The target is a DUF4286 domain-containing protein from unclassified Bacteroidales.

Target sequence: MIIFNTTYHVDDEIHSDYLDYIRSTFIPQALESGFLYEARLARIVAQHNEPGTSYSLQFRVKNSDTLRLWLNTSGDSLNKELVARFGSKIAGFVTLLEEID

Starting nanobody, numbered sequentially along the chain: EVQLVESGGGLVQPGGSLRLSCAASGVDLSKYSTGWFRQAPGKGREFVATHINFELLTRTNYADSVKGRFTISRDNAGNSVYLQMNSLRAEDTAVYYCLFTRSMIIGSGPGYAYWGQGTQVTVSS

Here is the predicted structure of the unmutated complex.
């Protein structure tokens, strides 16, 4: 099991639109295939004031092969829509995590 | 300091070919997604081609208007990316920009990507 984390850095002027889109459209569509599950959205608490605000969006996924399949299908379409809506005002950086128990 | 230098633009007749190059310094290209955008006079910047290079995803994408005519490629050892442009048409006339980014959002602004200064391509009789 892998945690698929994307850190989004979002320009100040689009925070409300970003959150509305992420919660109402992005997350429901990402979950639709059943490959990704247990969505978590959080704002990243910064130690210093920096331009923009960062958010962590996490999903659980069975393994890296399942994630690769999702990225090549639904993930590609969703990321293209993020570009179309927010353009240069958003960036997304992927980190893959594995829980340690 | 990171620098991207485009070259290979110029004047070419319709049906001709050009190969654009983008050489990177100050950054390891093998860790980045890369792409080409273009801007015609009086228009916004338009997507042309990308080579996506995320940890679990490697793929090329092309704008519909250039599919079958343009080919993006990269040389990690030479820290360079290329755009082979064949069967050029008047509507391909634009300034062409390369970009490198670690963002999965291709086309992110200067704070999230490195952009070149551009190279002019003019397709005219």
């Amino acid at each position: 099991m892998i945690i698929f984390n994307t850190t989004y850095h979002v320009d100040d002027e689009i925070h409300s639109d970003y959150l509305d889109y992420i919660r109402s459209t992005f997350i429901p569509q990402a979950l639709e295939s059943g490959f990704l599950y247990e969505a978590r959205l959080a704002r990243i608490v910064a130690q210093h004031n920096e331009p923009g605000t960062s958010y962590s969006l996490q999903f659980r996924v069975k393994n890296s092969d399942t994630l690769r399949l999702w990225l090549n299908t639904s993930g590609d379409s969703l990321n293209k829509e993020l570009v179309a809506r927010f353009g240069s005002k958003i960036a997304g950086f992927v980190t893959l995590l594995e829980e340690i128990d | 300091e990171v620098q991207l230098v485009e070259s290979g633009g110029g004047l070419v007749q319709p049906g001709g070919s050009l190969r654009l190059s983008c050489a990177a310094s100050g950054v390891d290209l093998s860790k980045y997604s890369t792409g080409w955008f273009r801007q015609a006079p009086g228009k916004g910047r338009e997507f042309v081609a990308t080579h996506i290079n995320f940890e679990l995803l490697t793929r090329t994408n092309y704008a519909d208007s250039v599919k079958g005519r343009f080919t993006i490629s990269r040389d990690n050892a030479g820290n360079s990316v290329y755009l082979q442009m064949n069967s050029l048409r008047a509507e391909d006339t634009a300034v062409y920009y390369c970009l490198f980014t670690r963002s999965m959002i291709i086309g992110s602004g200067p704070g999230y990507a490195y952009w070149g200064q551009g190279t002019q391509v003019t397709v005219s009789s």

All structures and binding outcomes here come from computer prediction, and none has been measured.

When introduced together, L56M, I105Y and I106V are predicted to impair binding relative to the parent, the best design so far, which stays in place. In the parent, L56 in CDR2 rests against target S64, L67 and L96, with a backbone hydrogen bond to R68. In CDR3, I105 meets target L82, V83 and A91, while I106 only grazes V83. The mutant cannot be placed reliably. Tyrosine may be too bulky for the nonpolar site at 105, but any of the changes could be responsible.

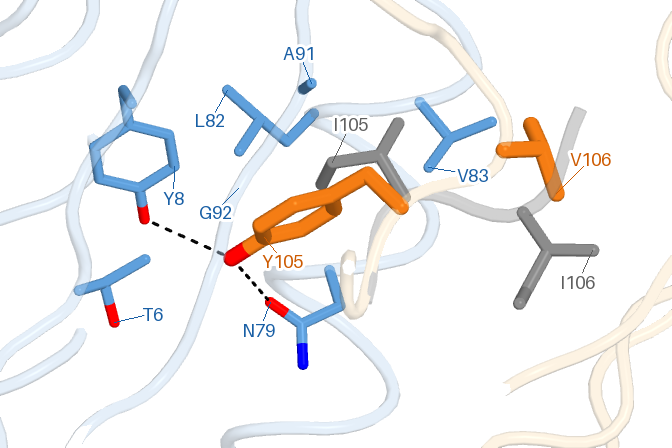
I105Y and I106V near target Y8, N79, L82 and V83, with old side chains in gray, new ones in orange and target residues in blue. The close-ups each come from a single predicted structure, whose polar contacts are dashed; the text follows the consensus of the predictions, so the two can differ.

At first pass, L56E with L57T and G109D seems to hurt predicted binding. Glutamate puts a charge where binder L56 touches the target's L67 and L96, and threonine replaces a leucine that skims target L71 and N72. Binder G109 makes a backbone hydrogen bond with target S88, perhaps in a conformation aspartate adopts less easily. The mutant's pose is uncertain, and these effects cannot be separated.

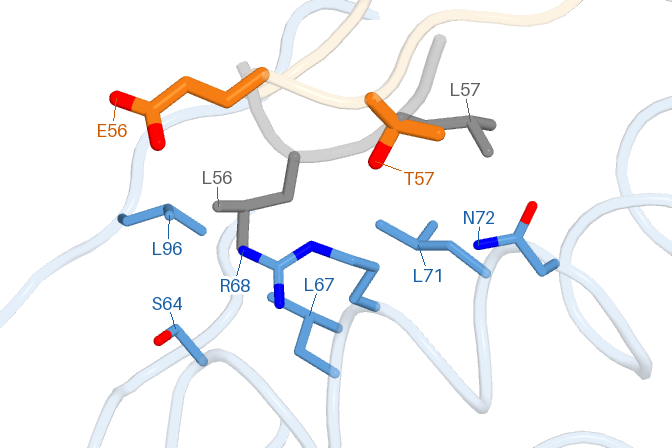
L56E and L57T overlaid on the parent's pose, near target L67, R68, L71 and L96.

M104K is predicted to destabilize the complex. Binder M104 pairs its backbone with G92 on a target strand and lays its side chain against V94. Lysine could make the same backbone bond, so the loss of a dependable pose more likely reflects the cost of putting a charge on a nonpolar surface.

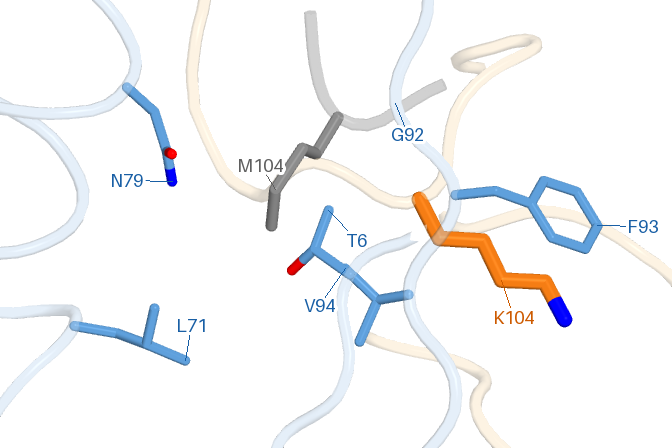
M104K near target T6, N79, G92 and V94.

Against the parent, the mutant carrying L56I, L57Q and S108V is computed to be worse. Isoleucine keeps position 56 hydrophobic, glutamine makes 57 polar, and valine removes the hydroxyl with which binder S108 hydrogen-bonds to the backbone of target I90. No clear binding geometry emerges to show which matters.

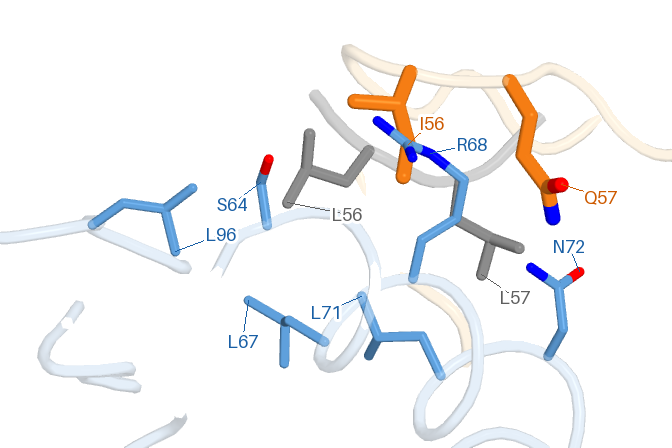
L56I and L57Q overlaid on the parent's pose, near target L67, R68, L71 and N72.

In this binder, F54L has essentially no effect on predicted binding, and the parent is retained. Neither side chain at this CDR2 position touches the target consistently. Elsewhere, binder Y112 loses its hydrogen bond to target H9 at no apparent cost.

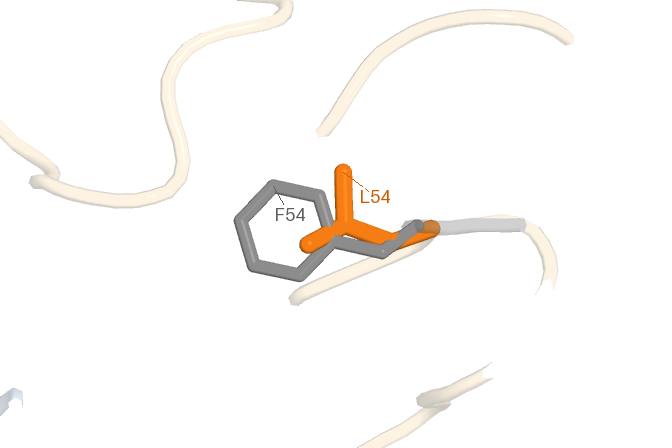
F54L, with no target residue close enough to draw.

Combining E55V, S103N and Y112R looks harmful to predicted binding. Binder E55 only brushes target L96, but the other two residues engage the target's strands closely. S103 touches target A91 and F93 and hydrogen-bonds to the G92 backbone, while Y112 lies against target H9, I90 and A91. Asparagine may crowd the first site, and arginine lacks the ring that covers the second. Without a trustworthy pose, both remain guesses.

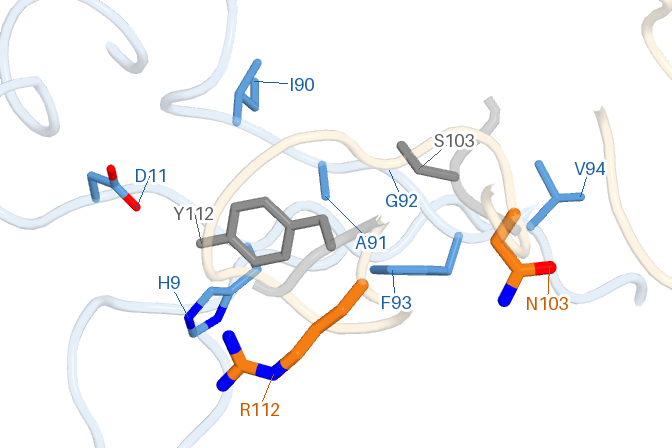
Y112R and S103N overlaid on the parent's pose, near target H9, I90, A91, G92 and F93.

Together, M104F, I105L and S108P stabilize the modelled complex, and this mutant becomes the parent. Binder F104 keeps the contacts with target G92 and V94 and adds T6 and N79. Binder L105 still meets target L82, V83 and A91, and now reaches Y8, N79, I90 and G92. Proline at 108 gives up the hydrogen bond to target I90. Fuller hydrophobic filling between the target's helix and strands plausibly outweighs that loss, though no single change can be credited.

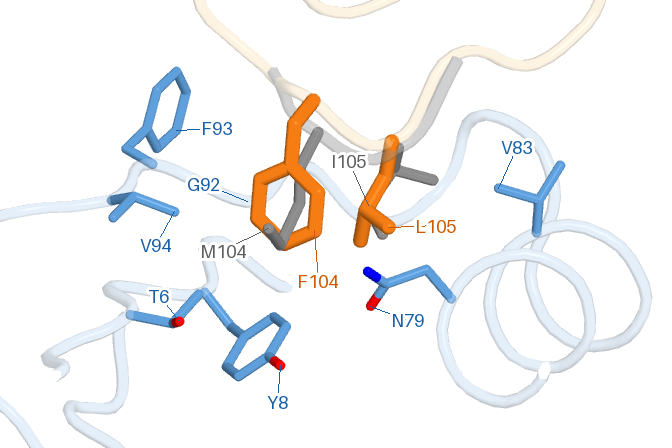
I105L and M104F among target T6, Y8, N79, V83, G92 and V94.

With L56Y, G109S and Y112S, the prediction is far worse than for the new parent. Tyrosine may overfill the spot that binder L56 occupies beside target S64, L67 and L96. Serine at 112 removes a ring that lies on target H9, I90 and A91 and now hydrogen-bonds to D11. Binder G109 has only a faint contact with target S88. The mutant finds no convincing pose, and the blame cannot be divided.

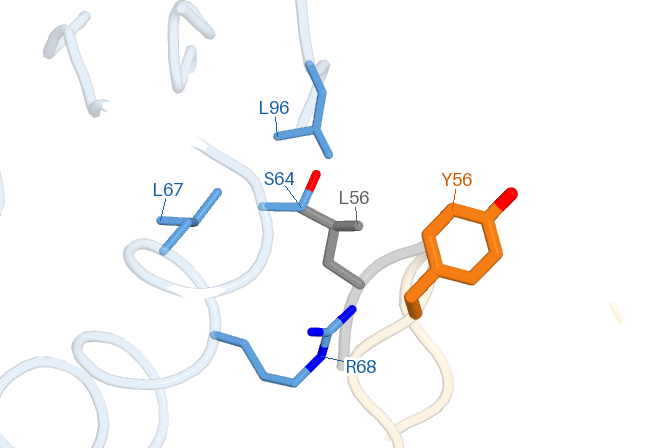
L56Y overlaid on the parent's pose, near target S64, L67, R68 and L96.

Introduced alone, L57V is predicted to impair binding severely. The parent's L57 leans on L71 in a target helix, and the mutant has no reliable placement. Valine is shorter, but that modest contact hardly explains so large a drop.

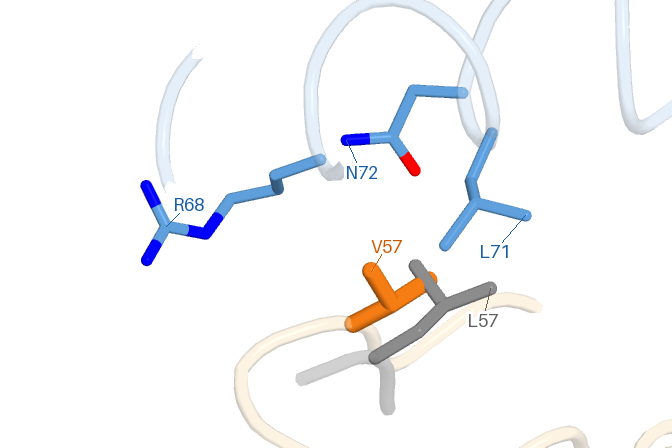
L57V near target R68, L71 and N72.

R59Q appears to hurt predicted binding badly. Binder R59, in CDR2, forms a salt bridge with target D76 and hydrogen-bonds to both the side chain and backbone of N72. Glutamine can donate hydrogen bonds, but it is shorter and uncharged. The pose becomes uncertain with this one change, suggesting that arginine's charge and reach help anchor the loop.

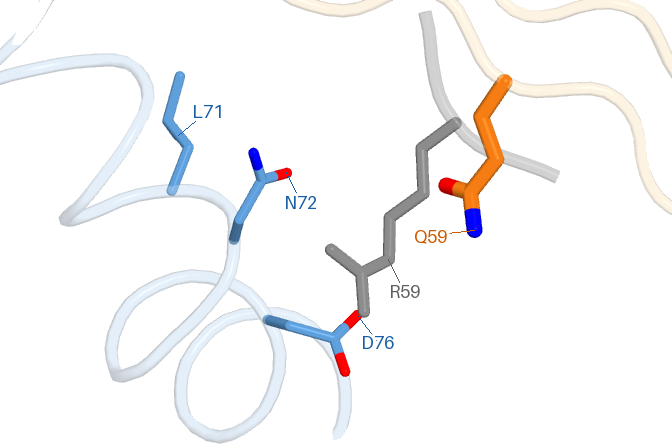
R59Q near target L71, N72 and D76.

The combination of F104L, L105Y and G107F strongly destabilizes the predicted complex. It removes the binder ring that spans target T6, N79 and V94, puts a large, polar-tipped residue into the snug site by target Y8, L82 and V83, and adds bulk where glycine just skirts V83. No credible pose remains. Both mutants with tyrosine at 105 have fared poorly, though each carries other changes.

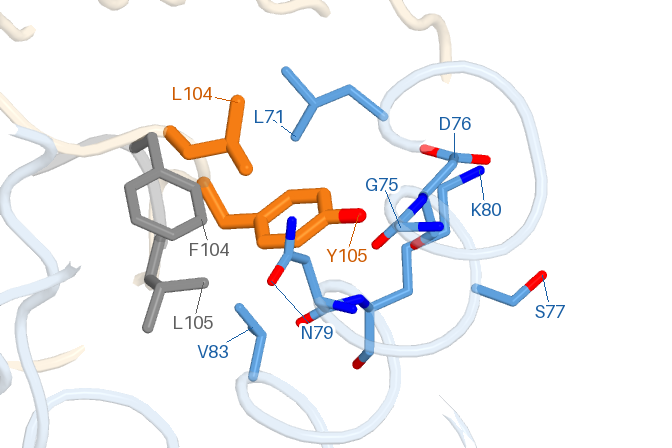
L105Y and F104L overlaid on the parent's pose, near target D76, N79, K80 and V83.

Compared with the parent, I106V is computed to be far worse. Binder I106 has only a glancing contact with target V83, yet removing one methyl group leaves the pose unresolved. The contacts do not explain this, although an effect on the shape of CDR3 is possible.

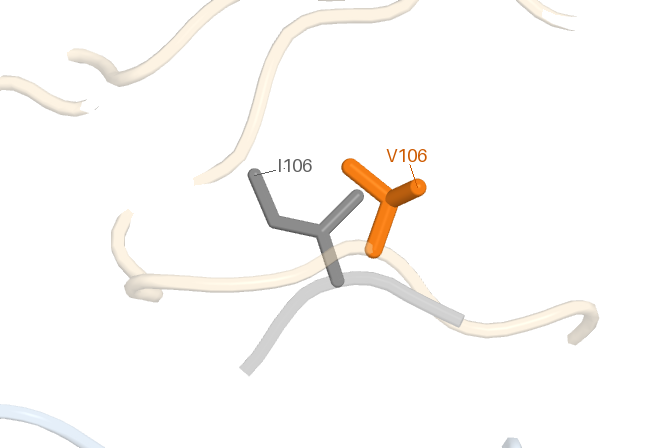
I106V overlaid on the parent's pose, with no target residue close enough to draw.

When introduced together, L56I, L57V and P110N improve predicted binding, and all are carried forward. Binder I56 keeps the contacts with target S64, L67 and L96, and adds both contact and a backbone hydrogen bond with R68. V57 still reaches target L71, while position 110 has no lasting contact before or after. Elsewhere, the backbone of binder P108 gains a hydrogen bond to target S88, and F54 leaves target V94. The source of the gain is unclear, but L57V was very damaging alone, so its effect evidently depends on the accompanying changes.

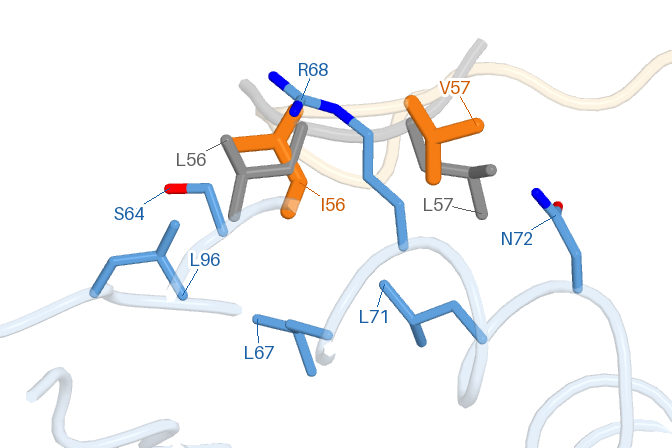
L56I and L57V near target L67, R68, L71 and L96.

G107S seems to help predicted binding and joins the parent. Glycine made only slight contact with target V83 and G87. Serine sits against G87 and hydrogen-bonds to the backbone of target S88, while binder P108 loses its bond to that residue. A small hydroxyl side chain may be a better way to hold this target loop.

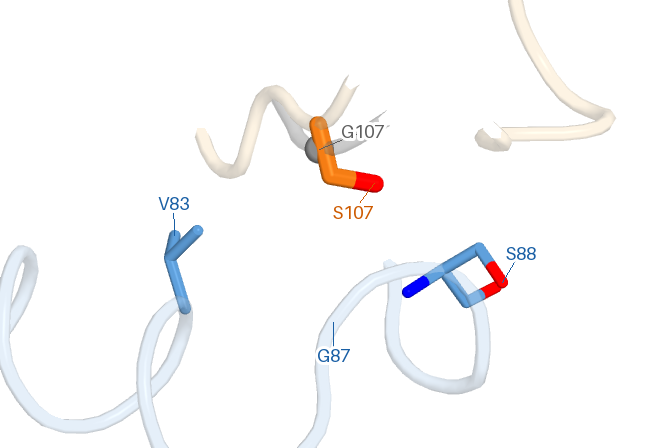
G107S near target V83, G87 and S88.

The reversion I56L leaves the complex about as stable in the prediction, so the parent keeps isoleucine. Leucine retains target L96 but loses S64, L67 and R68, while binder F54, E55 and V57 pick up target V94, L96 and R68, respectively. Farther away, binder S107 releases the target loop, and Y112 loses a hydrogen bond to target H9. The new CDR2 contacts may offset these losses, and either aliphatic residue appears acceptable at 56.

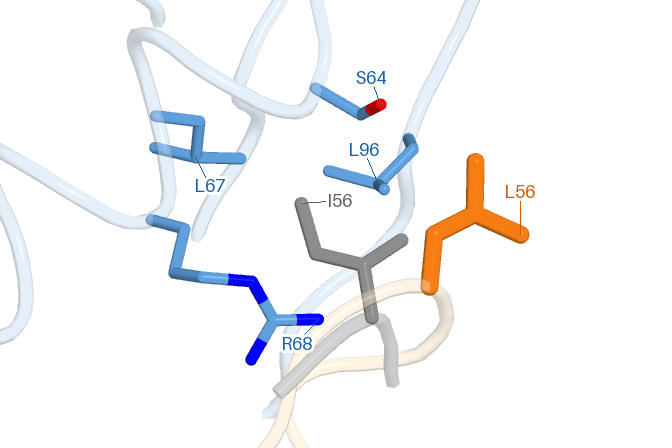
I56L near target S64, L67, R68 and L96.

Tried on the current parent, F54L is computed to be better and is kept. Both side chains touch target L71, and binder Y112 again loses its hydrogen bond to target H9. These contacts do not account for the gain. The same change was neutral when position 54 had no steady contact, so leucine may simply fit better now that it meets the helix.

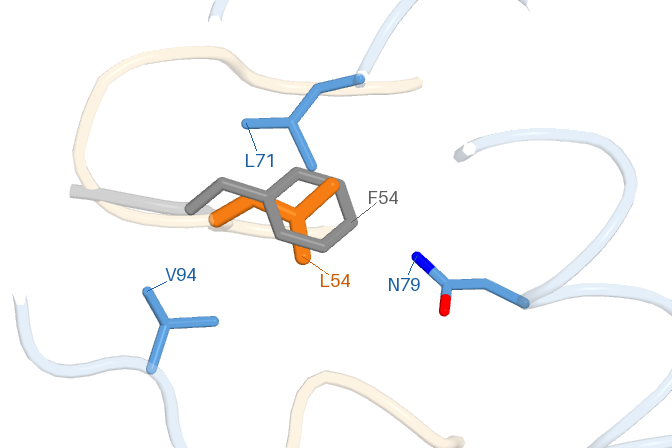
F54L near target L71, N79 and V94.

This last mutant is the best design overall, with a confidently modelled interface and far better predicted binding than the starting nanobody. It carries F54L, L56I, L57V, M104F, I105L, G107S, S108P and P110N.

Final sequence: EVQLVESGGGLVQPGGSLRLSCAASGVDLSKYSTGWFRQAPGKGREFVATHINLEIVTRTNYADSVKGRFTISRDNAGNSVYLQMNSLRAEDTAVYYCLFTRSFLISPGNGYAYWGQGTQVTVSS

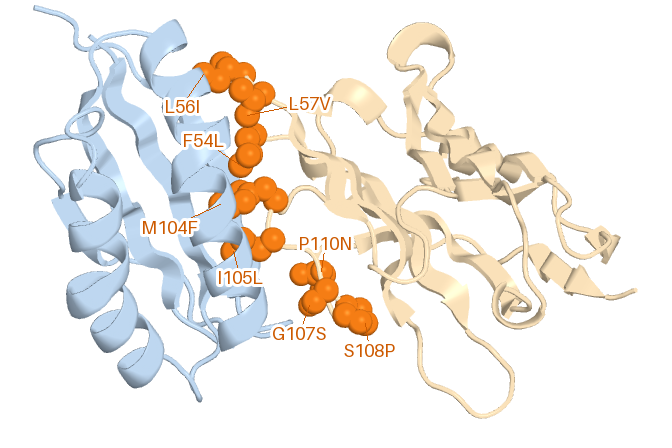
The final complex, with the target in pale blue, the binder in pale orange and side chains that differ from the start as orange spheres.

The predictions favor a CDR3 that pairs its backbone with target G92 and fills the space between helix and strands with hydrophobic side chains. In the best design, these are phenylalanine at 104, against target T6, N79, F93 and V94, and leucine at 105, among target Y8, L82, V83 and I90. Serines at binder positions 103 and 107 hydrogen-bond to the backbone of target G92 and S88, and tyrosine at 112 covers target A91 and F93, with its hydrogen bond to H9 apparently dispensable.

In CDR2, the predictions favor aliphatic residues at 54, 56 and 57, against the patch formed by target L67, R68, L71 and L96, and arginine at 59 to engage target N72 and D76. They argue against lysine at binder position 104, glutamine at 59 and valine at 106. Tyrosine at 56 or 105, glutamate at 56 and loss of the ring at 112 also look unfavorable, although these appear only in combinations. Valine at 57 is favored only in company with L56I and P110N, so even a conservative change needs to be judged in the sequence that will carry it.